# An antibody Fv against a Leifsonia XRE-family transcriptional regulator

Target, a Leifsonia transcriptional regulator with an XRE-family helix-turn-helix domain (possibly only part of the protein): MEVAMSLVARIDSPESLGRAIEQARLLRGLSQRELARMLGTDQKYVWELENGKSTVAIQRLLRASDLLGVTLLAELDEKGTDQ

Starting Fv, numbered sequentially along each chain: VH: QVQLKQSGAELVRPGASVKLSCKASGYTFTSYYMNWLKKRPGQGLEWIARINPGNGNIYYNENFKDKATLTAEKSSSNVYMQLSSLTSEDSAVYFCARATRVDKKTNTYLIAVWGTGTTVTVSS VL: DIVMTQSQKFMSTSGGDRVSITCKTSQNVERYLAWFQQKPGQSPKLLIYSDLFYATGVSDRFTGSGSGTEFIFTISYAQSEDLADYFCHQSHRDPHTFGAGTKLELK

Folding the sequences together gives this model.
């Protein structure tokens, strides 16, 4: 028997992080505008995030993870999509 | 756990109809599209249709709109597909498969949870 | 409809070798392409989606690459449990369409 679908991505760049957020949003059937509303921001911010815009803090986290051999994973799980 | 349990194999005569079932469990039935797909040996899967079990809306592949009819029964978490006017071309394994949530504006959805499959054999 | 072409119907392995399966699409599907594995008598199993996402439990020997109209699924060294049918699926536009599959077999 197959269990509930779960997807895992390795997050090693702002681009892979943004793509993970985009796919998580699509998995939940949300538009960028709907996600922006939930975040208290606008659609342009969500679009930029999904296209790899990052902050110094994010960049440093990813670089430190790389230098220290820490693997960052994004797990996309449909369990969180039930209401 | 999420499961899609399909009805057993069907042996039917040309011209008859058959109704296949798919019982969903382990998730909120009305929150996700259910798809039906056809698999014949040596050919790619063909998408037949999907149904929103919450409101009953159905989206058919044009090639199947005169062949297949989908229904959903919320009380039992079942989706059904009736195939009509059966011919040998309808002999195949049929799968139900759950898509992403029904709140979609994009048509970009993932089909990742599959039923057990039902073999339909149409013989003279 | 977007045509999904897997030019090789069969591929042979003697085990331990690198296997690459190509899927070409008649239209740009961006990155909305998935790879499935199907063994006889079983349901399809999602392996890889969008060259970044891997289903839980999928071996790190499996990778996907490509975008647009040409996609490659690779097994870095094939093992006996990898003998199966492999097919691509585009989810960019309705109707969703599938490749006819490539069967990996012992030579």
């Amino acid at each position: 028997m197959e269990v509930a679908m779960s997807l895992v991505a390795r997050i090693d760049s702002p681009e892979s992080l943004g793509r993970a957020i985009e796919q998580a949003r699509l998995l939940r059937g949300l538009s960028q505008r709907e996600l922006a509303r939930m975040l208290g921001t606008d659609q342009k911010y969500v679009w930029e995030l999904e296209n790899g815009k990052s902050t110094v803090a994010i960049q440093r986290l990813l670089r430190a993870s790389d230098l220290l051999g820490v693997t960052l994973l994004a797990e996309l799980d449909e369990k969180g999509t039930d209401q | 756990q999420v499961q899609l349990k399909q009805s057993g194999a069907e042996l039917v005569r040309p011209g008859a109809s058959v109704k296949l079932s798919c019982k969903a469990s382990g998730y909120t039935f009305t929150s996700y599209y259910m798809n039906w797909l056809k698999k014949r040996p040596g050919q790619g899967l063909e998408w037949i249709a999907r149904i929103n079990p919450g409101n009953g809306n159905i989206y058919y592949n044009e090639n199947f709109k005169d062949k297949a009819t989908l229904t959903a029964e919320k009380s039992s978490s079942n989706v059904y597909m009736q195939l009509s006017s059966l011919t040998s071309e309808d002999s195949a394994v049929y799968f139900c498969a759950r898509a992403t949530r029904v709140d979609k504006k994009t048509n970009t959805y993932l089909i990742a949870v599959w039923g057990t499959g039902t073999t339909v054999t149409v013989s003279s | 409809d977007i045509v999904m072409t897997q030019s090789q119907k069969f591929m042979s392995t003697s085990g331990g070798d690198r296997v690459s399966i190509t899927c070409k699409t008649s239209q740009n599907v961006e990155r909305y392409l998935a790879w499935f594995q199907q063994k006889p008598g079983q349901s399809p199993k999602l392996l890889i989606y969008s060259d970044l996402f891997y289903a839980t439990g999928v071996s790190d020997r499996f990778t996907g690459s490509g975008s647009g109209t040409e996609f490659i699924f690779t097994i870095s060294y094939a093992q006996s449990e990898d003998l199966a049918d492999y097919f691509c699926h585009q989810s960019h536009r309705d109707p969703h369409t599938f490749g006819a599959g490539t069967k990996l077999e012992l030579k």

The site comprised the target's N-terminal segment (Met1 to Arg10), a helix face (Ser16 to Leu27), strand residue Leu76 and the C-terminal tail. Initially, light-chain CDR-L2 lay across the N-terminal strand and helix, while the heavy chain met target Val3, Met5, Leu7 and Glu78.

All structures and effects here came from computational prediction, and none was measured. Each design was built on, and compared with, the best so far, called the reference.

## The light chain along the strand and helix

For light-chain Y49R+T56H, the predicted binding outlook was negative. Framework Tyr49 had packed and hydrogen-bonded against target Gln23, which arginine only grazed. His56 kept the backbone pairing with target Ser6 but lost threonine's additional hydrogen bond. Either loss could have mattered, and a new salt bridge from light-chain Arg31 to target Glu22 did not compensate.

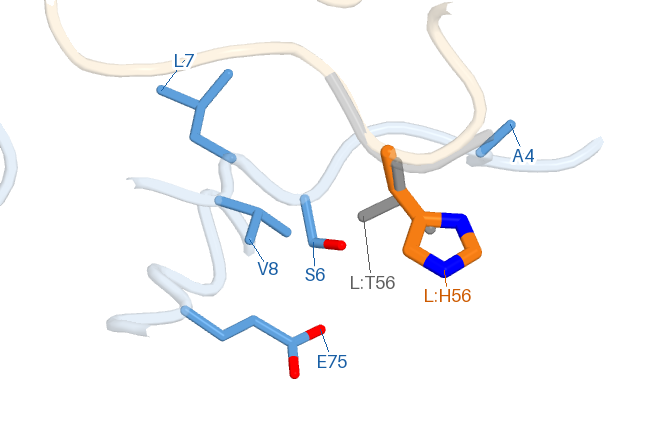
Light-chain T56H near target Ser6, Leu7 and Val8, with the old side chain gray, the new one orange and target residues blue. Each close-up shows one of several predicted models, with close polar atoms joined by dashes; the text goes by what most predictions agree on, which may be fewer bonds.

The light-chain R31Y variant was predicted to bind about as well as the reference and was not kept. Tyrosine preserved this CDR-L1 position's packing on target Arg19 and removed a like-charge pairing. However, light-chain Asp51 lost its salt bridge to Arg19, perhaps cancelling the benefit.

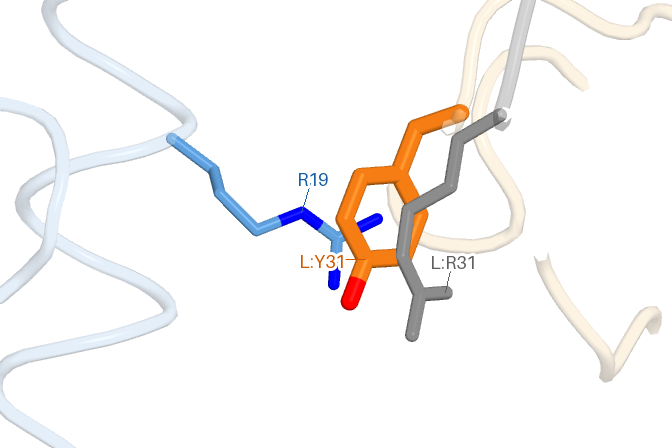
Light-chain R31Y beside target Arg19.

## CDR-H3 at target Met5

With heavy-chain A112F + light-chain P95I, the modelled hold on the target tightened, and this design became the reference. In CDR-H3, Ala112 had reached only target Met5, whereas phenylalanine also covered Leu7 and Glu78. Position 95 in CDR-L3 made no consistent target contact either way. The added packing was a plausible cause, but neither mutation was tested alone.

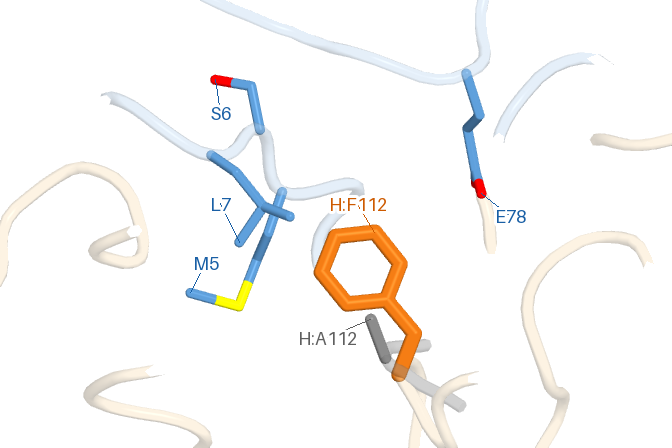
Heavy-chain A112F among target Met5, Ser6, Leu7 and Glu78.

## In and around CDR-L2

As a result of light-chain Y49Q+L52V, predicted affinity fell sharply. Gln49 gave up tyrosine's packing on target Gln23 and merely brushed Leu7. Leu52 had spanned target Ala9, Ser16 and Arg19, but the shorter valine reached only Arg19. Neighboring light-chain Ser50 also lost its hydrogen bonds to Arg19. The damage could not be apportioned between the mutations.

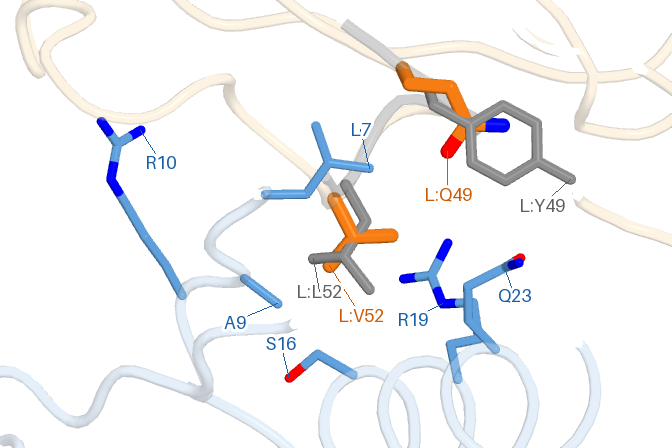
Light-chain Y49Q+L52V with target Leu7, Ala9, Ser16, Arg19 and Gln23.

Light-chain F53V was expected to lower affinity. Phe53 had occupied a largely hydrophobic patch formed by target Leu7, Ala9, Ala20, Gln23 and Leu76. Valine lost both alanines, and the pose shifted, costing contacts at light-chain Ser50 and Leu52. It was apparently too small to bridge strand and helix.

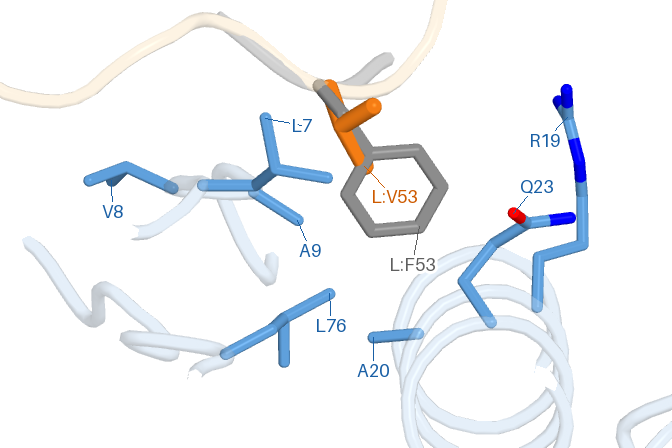
Light-chain F53V among target Leu7, Ala9, Ala20, Gln23 and Leu76.

The computed outlook for light-chain F53S was strongly negative. With serine replacing the ring, no reliable bound arrangement emerged. A small polar side chain was presumably a poor match for the patch that phenylalanine had covered.

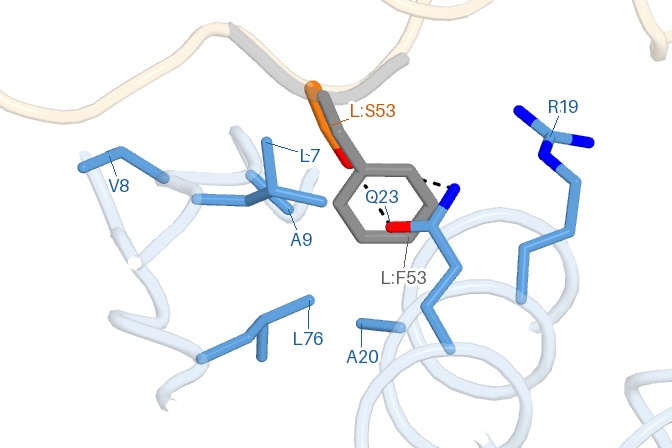
Light-chain F53S with target Leu7, Ala9, Ala20, Gln23 and Leu76.

The light-chain A55R variant was essentially no different in predicted binding and was set aside. Alanine had skimmed target Met5, Ser6 and Leu7. Arginine packed on Met5 without forming a salt bridge, and heavy-chain Thr28 gained a hydrogen bond to target Asp82, but neither brought a clear advantage.

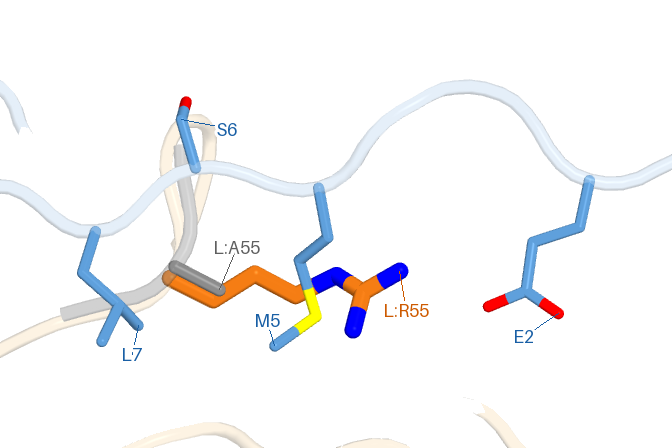
Light-chain A55R near target Glu2, Met5, Ser6 and Leu7.

## The heavy chain at the target's two ends

Heavy-chain N52Y tightened the predicted hold and was carried forward. In CDR-H2, Asn52 had made no stable contact, and tyrosine only grazed target Gln83, too little to explain the result directly. The pose moved, however. Heavy-chain Thr100 packed on target Glu78, and heavy-chain Val102 gained a backbone hydrogen bond to target Gln23 and packing on Leu27. These gains may have outweighed contacts lost by light-chain Tyr49 and Thr56.

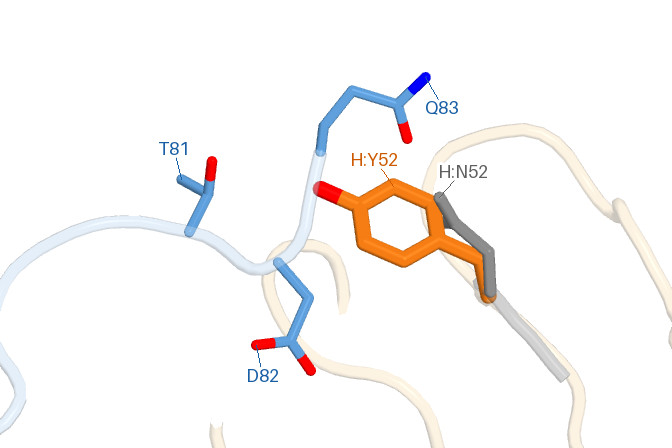
Heavy-chain N52Y near target Thr81, Asp82 and Gln83, with the old binder laid onto the new pose.

After heavy-chain F112Y, computed affinity held, and the reference stayed. Phenylalanine had by then been resting on target Met5, Ser6 and Leu7. Tyrosine packed on Met5, Leu7 and Glu78 and hydrogen-bonded to the Met5 backbone. The pose shifted and heavy-chain Val102 lost its helix contacts, suggesting an even trade.

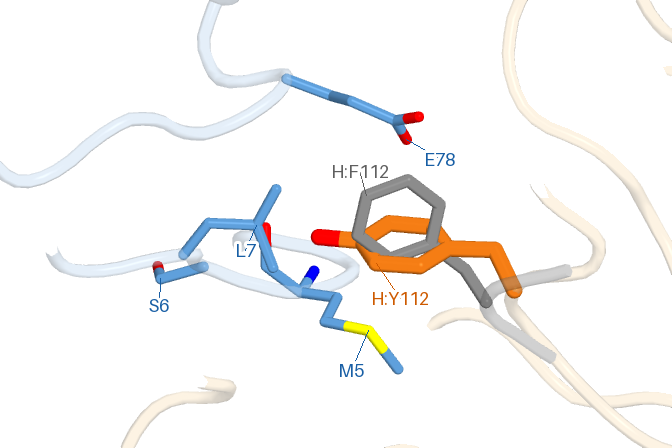
Heavy-chain F112Y with target Met5, Ser6, Leu7 and Glu78, the old binder laid onto the new pose.

## The helix face and the adjoining strand

Light-chain S50G was expected to reduce affinity. Ser50 had hydrogen-bonded to target Arg19 through both backbone and side chain, while glycine kept no lasting contact. Losing the hydroxyl, and perhaps loosening the loop, probably undid this attachment.

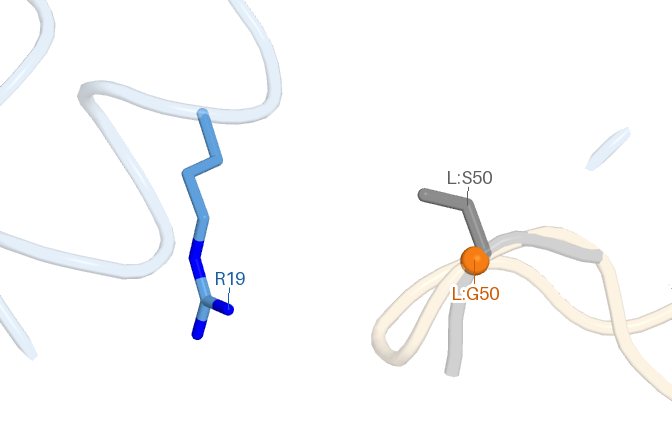
Light-chain S50G beside target Arg19.

For light-chain F53A, the modelled outlook was strongly negative. Of phenylalanine's partners, alanine retained only target Leu7. Light-chain Leu52 picked up target Ala20 but evidently could not replace the ring. Since alanine is nonpolar, the result pointed to a need for bulk as well as hydrophobicity.

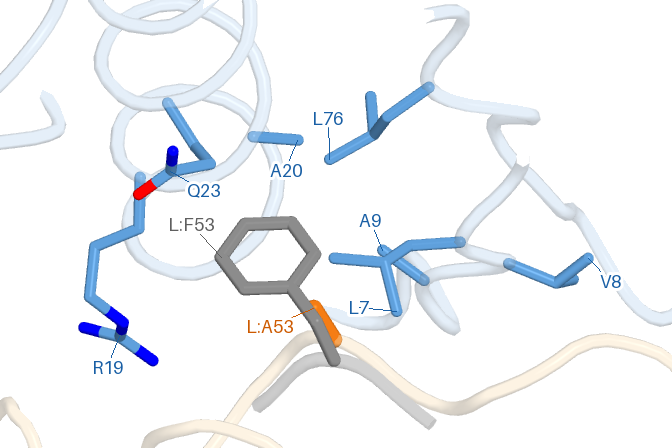
Light-chain F53A among target Leu7, Ala9, Ala20, Gln23 and Leu76.

The heavy-chain V102W + light-chain F53Q variant was predicted to be a far weaker binder. Val102 had met target Gln23 and Leu27, and Phe53 had bridged strand and helix, but the variant could not be placed with confidence. Given the earlier results at position 53, glutamine might have been enough to cause this, leaving tryptophan's effect unknown.

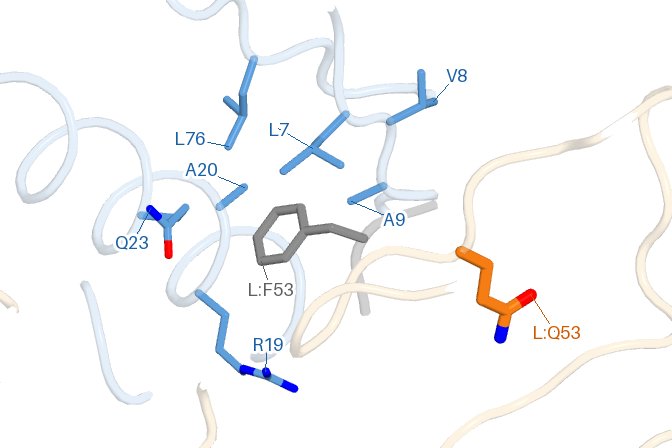
Light-chain F53Q with target Leu7, Ala9, Ala20, Gln23 and Leu76, the variant laid onto the earlier design's pose.

## CDR-H3 from strand to helix

Heavy-chain D103N+F112D left the modelled hold neither tighter nor looser and was not adopted. Asn103 packed on target Leu26 as aspartate had. Asp112 kept target Met5 but lost Ser6 and Leu7. Heavy-chain Arg98 lost its salt bridge to target Glu78, while heavy-chain Tyr32 gained a hydrogen bond there. Unless D103N masked a loss, a ring at 112 was dispensable in this background.

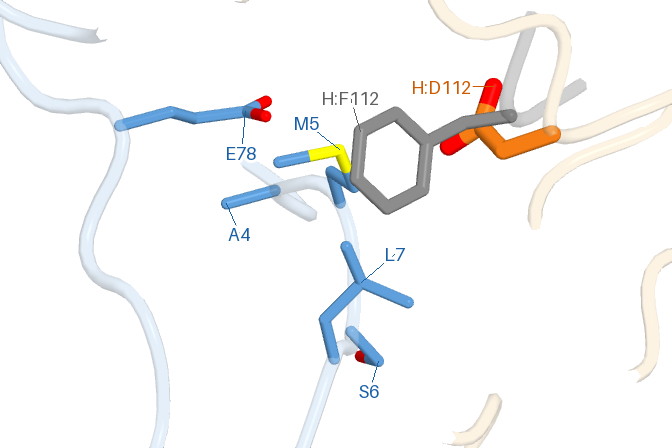
Heavy-chain F112D near target Met5, Ser6, Leu7 and Glu78.

As a result of heavy-chain V102M, predicted affinity increased, making this design the reference. Methionine preserved valine's backbone hydrogen bond to target Gln23 and packing on Leu27, and added packing on Gln23. Its longer, flexible side chain probably fitted the helix surface better, although heavy-chain Lys104 lost contact with target Gly29.

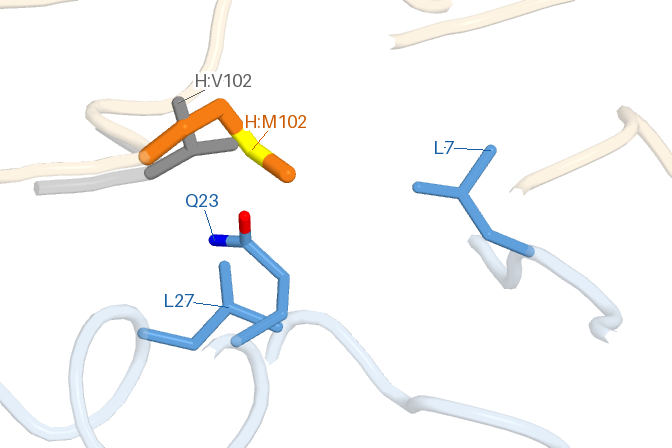
Heavy-chain V102M with target Leu7, Gln23 and Leu27.

## CDR-L2 and CDR-H1

Light-chain S50E was expected to weaken binding. Glutamate kept the backbone hydrogen bond to target Arg19 and replaced serine's side-chain bond with a salt bridge. Yet the pose shifted, breaking hydrogen bonds from heavy-chain Thr28 and Tyr32 to target Glu2, and from heavy-chain Thr100 to target Glu78. Together with the glycine result, this suggested that position 50 suited a short polar side chain.

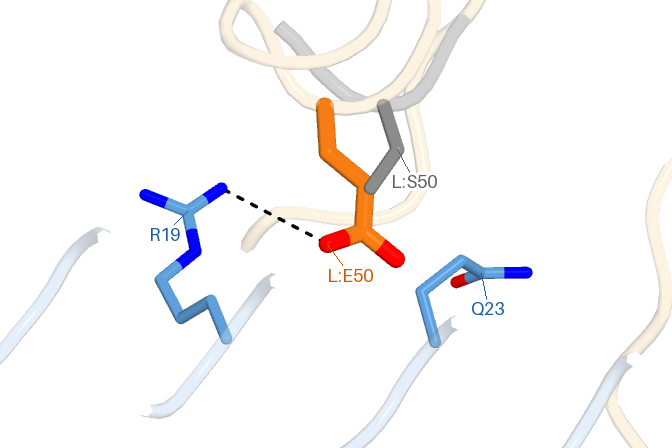
Light-chain S50E beside target Arg19 and Gln23.

The predicted outlook for heavy-chain Y33Q + light-chain F53W was strongly negative. In CDR-H1, Gln33 lost tyrosine's packing and backbone hydrogen bond with target Asp82. Trp53 kept phenylalanine's partners, added target Val8 and Ala74, and hydrogen-bonded to Gln23. The pose moved, and heavy-chain hydrogen bonds to target Glu2 and Glu78 broke. The missing tyrosine, the larger ring or both could have been responsible.

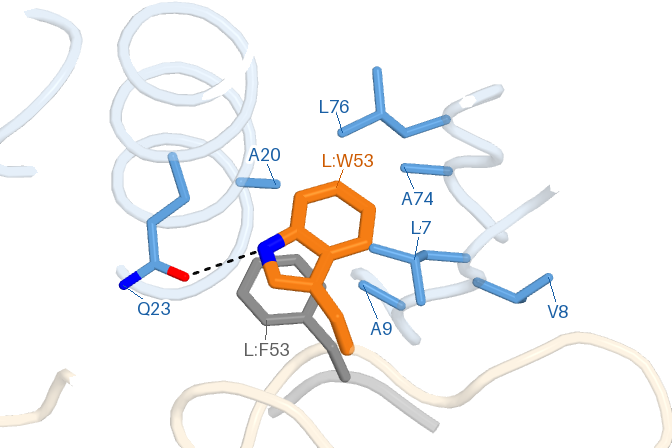
Light-chain F53W among target Leu7, Val8, Ala9, Ala20, Gln23, Ala74 and Leu76.

The heavy-chain G26S + light-chain F53L variant was a weaker predicted binder than the reference. In CDR-H1, Ser26 lost glycine's backbone hydrogen bond to target Val3. Leu53 retained target Leu7, Ala9 and Gln23 but missed Ala20 and Leu76. The pose shifted, and heavy-chain Met102 came away from Gln23. Incomplete filling at 53 fitted the earlier pattern, though G26S may have contributed.

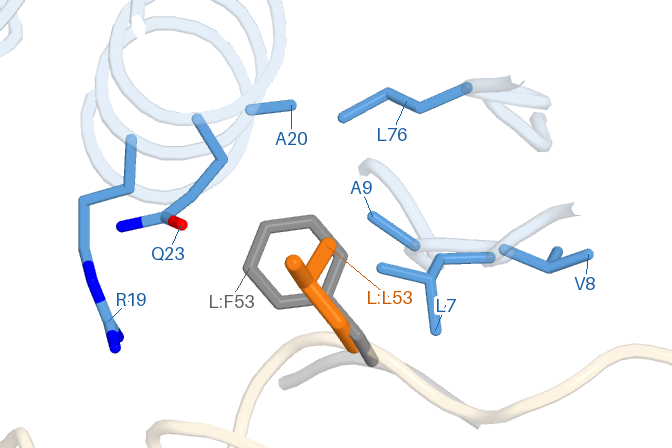
Light-chain F53L among target Leu7, Ala9, Ala20, Gln23 and Leu76.

With heavy-chain G26D, the computed hold stayed about the same, and the mutation was not kept. Aspartate lost the backbone hydrogen bond to target Val3 and only brushed that residue. The bond therefore seemed expendable, which made F53L the likelier cause of the preceding loss.

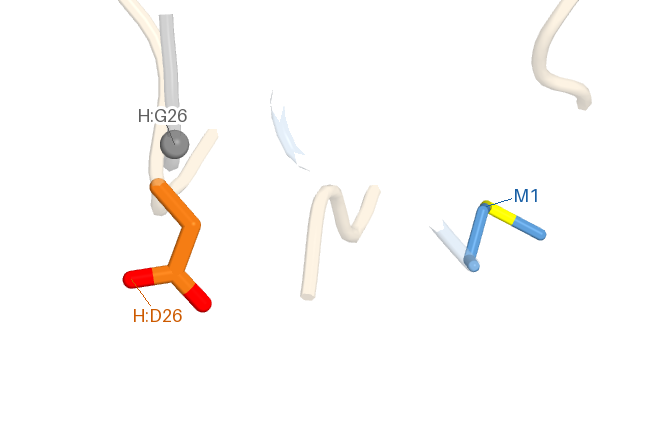
Heavy-chain G26D near target Met1.

## The assembled interface

The best design combined heavy-chain N52Y+V102M+A112F with light-chain P95I. It had a confidently modelled interface and far better predicted binding than the start.

Final Fv: VH: QVQLKQSGAELVRPGASVKLSCKASGYTFTSYYMNWLKKRPGQGLEWIARIYPGNGNIYYNENFKDKATLTAEKSSSNVYMQLSSLTSEDSAVYFCARATRMDKKTNTYLIFVWGTGTTVTVSS VL: DIVMTQSQKFMSTSGGDRVSITCKTSQNVERYLAWFQQKPGQSPKLLIYSDLFYATGVSDRFTGSGSGTEFIFTISYAQSEDLADYFCHQSHRDIHTFGAGTKLELK

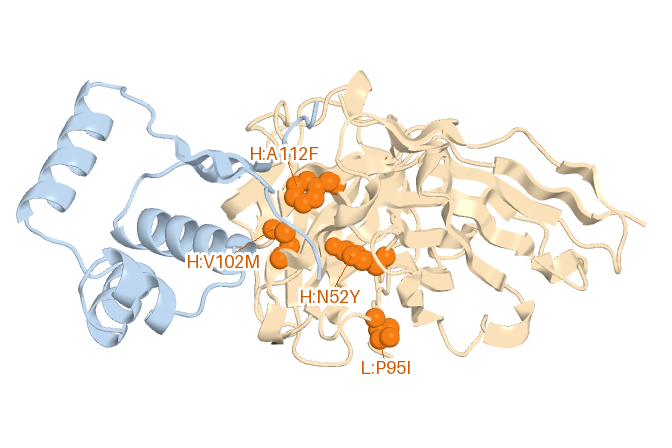
The whole final complex, with the target pale blue, the binder pale orange and side chains that differ from the start as orange spheres.

## What this target wants from a binder

The predictions favored phenylalanine at light-chain 53, filling the patch between target Leu7, Ala9, Ala20, Gln23 and Leu76. Around it they favored light-chain Ser50 hydrogen-bonding to target Arg19 and, less certainly, light-chain Leu52 and Tyr49, which were changed only in pairs. Light-chain Asp51 retained its salt bridge to Arg19, and light-chain Tyr54 its backbone pairing with target Val8, though neither was mutated.

On the heavy chain, the predictions favored methionine at 102 against target Gln23 and Leu27, and tyrosine at 52 near the target's tail, possibly acting through the pose. Phe112 packed on target Met5 and Leu7, but that position appeared tolerant, as did heavy-chain 26 and light-chain 31 and 55. Heavy-chain Arg98 and Thr100 supplied charged and polar partners for target Glu78.

The predictions argued against smaller or polar residues at light-chain 53 and against glycine or glutamate at light-chain 50. They also disfavored local gains, even a salt bridge, that came with a shift breaking the heavy chain's hydrogen bonds to target Glu2 and Glu78.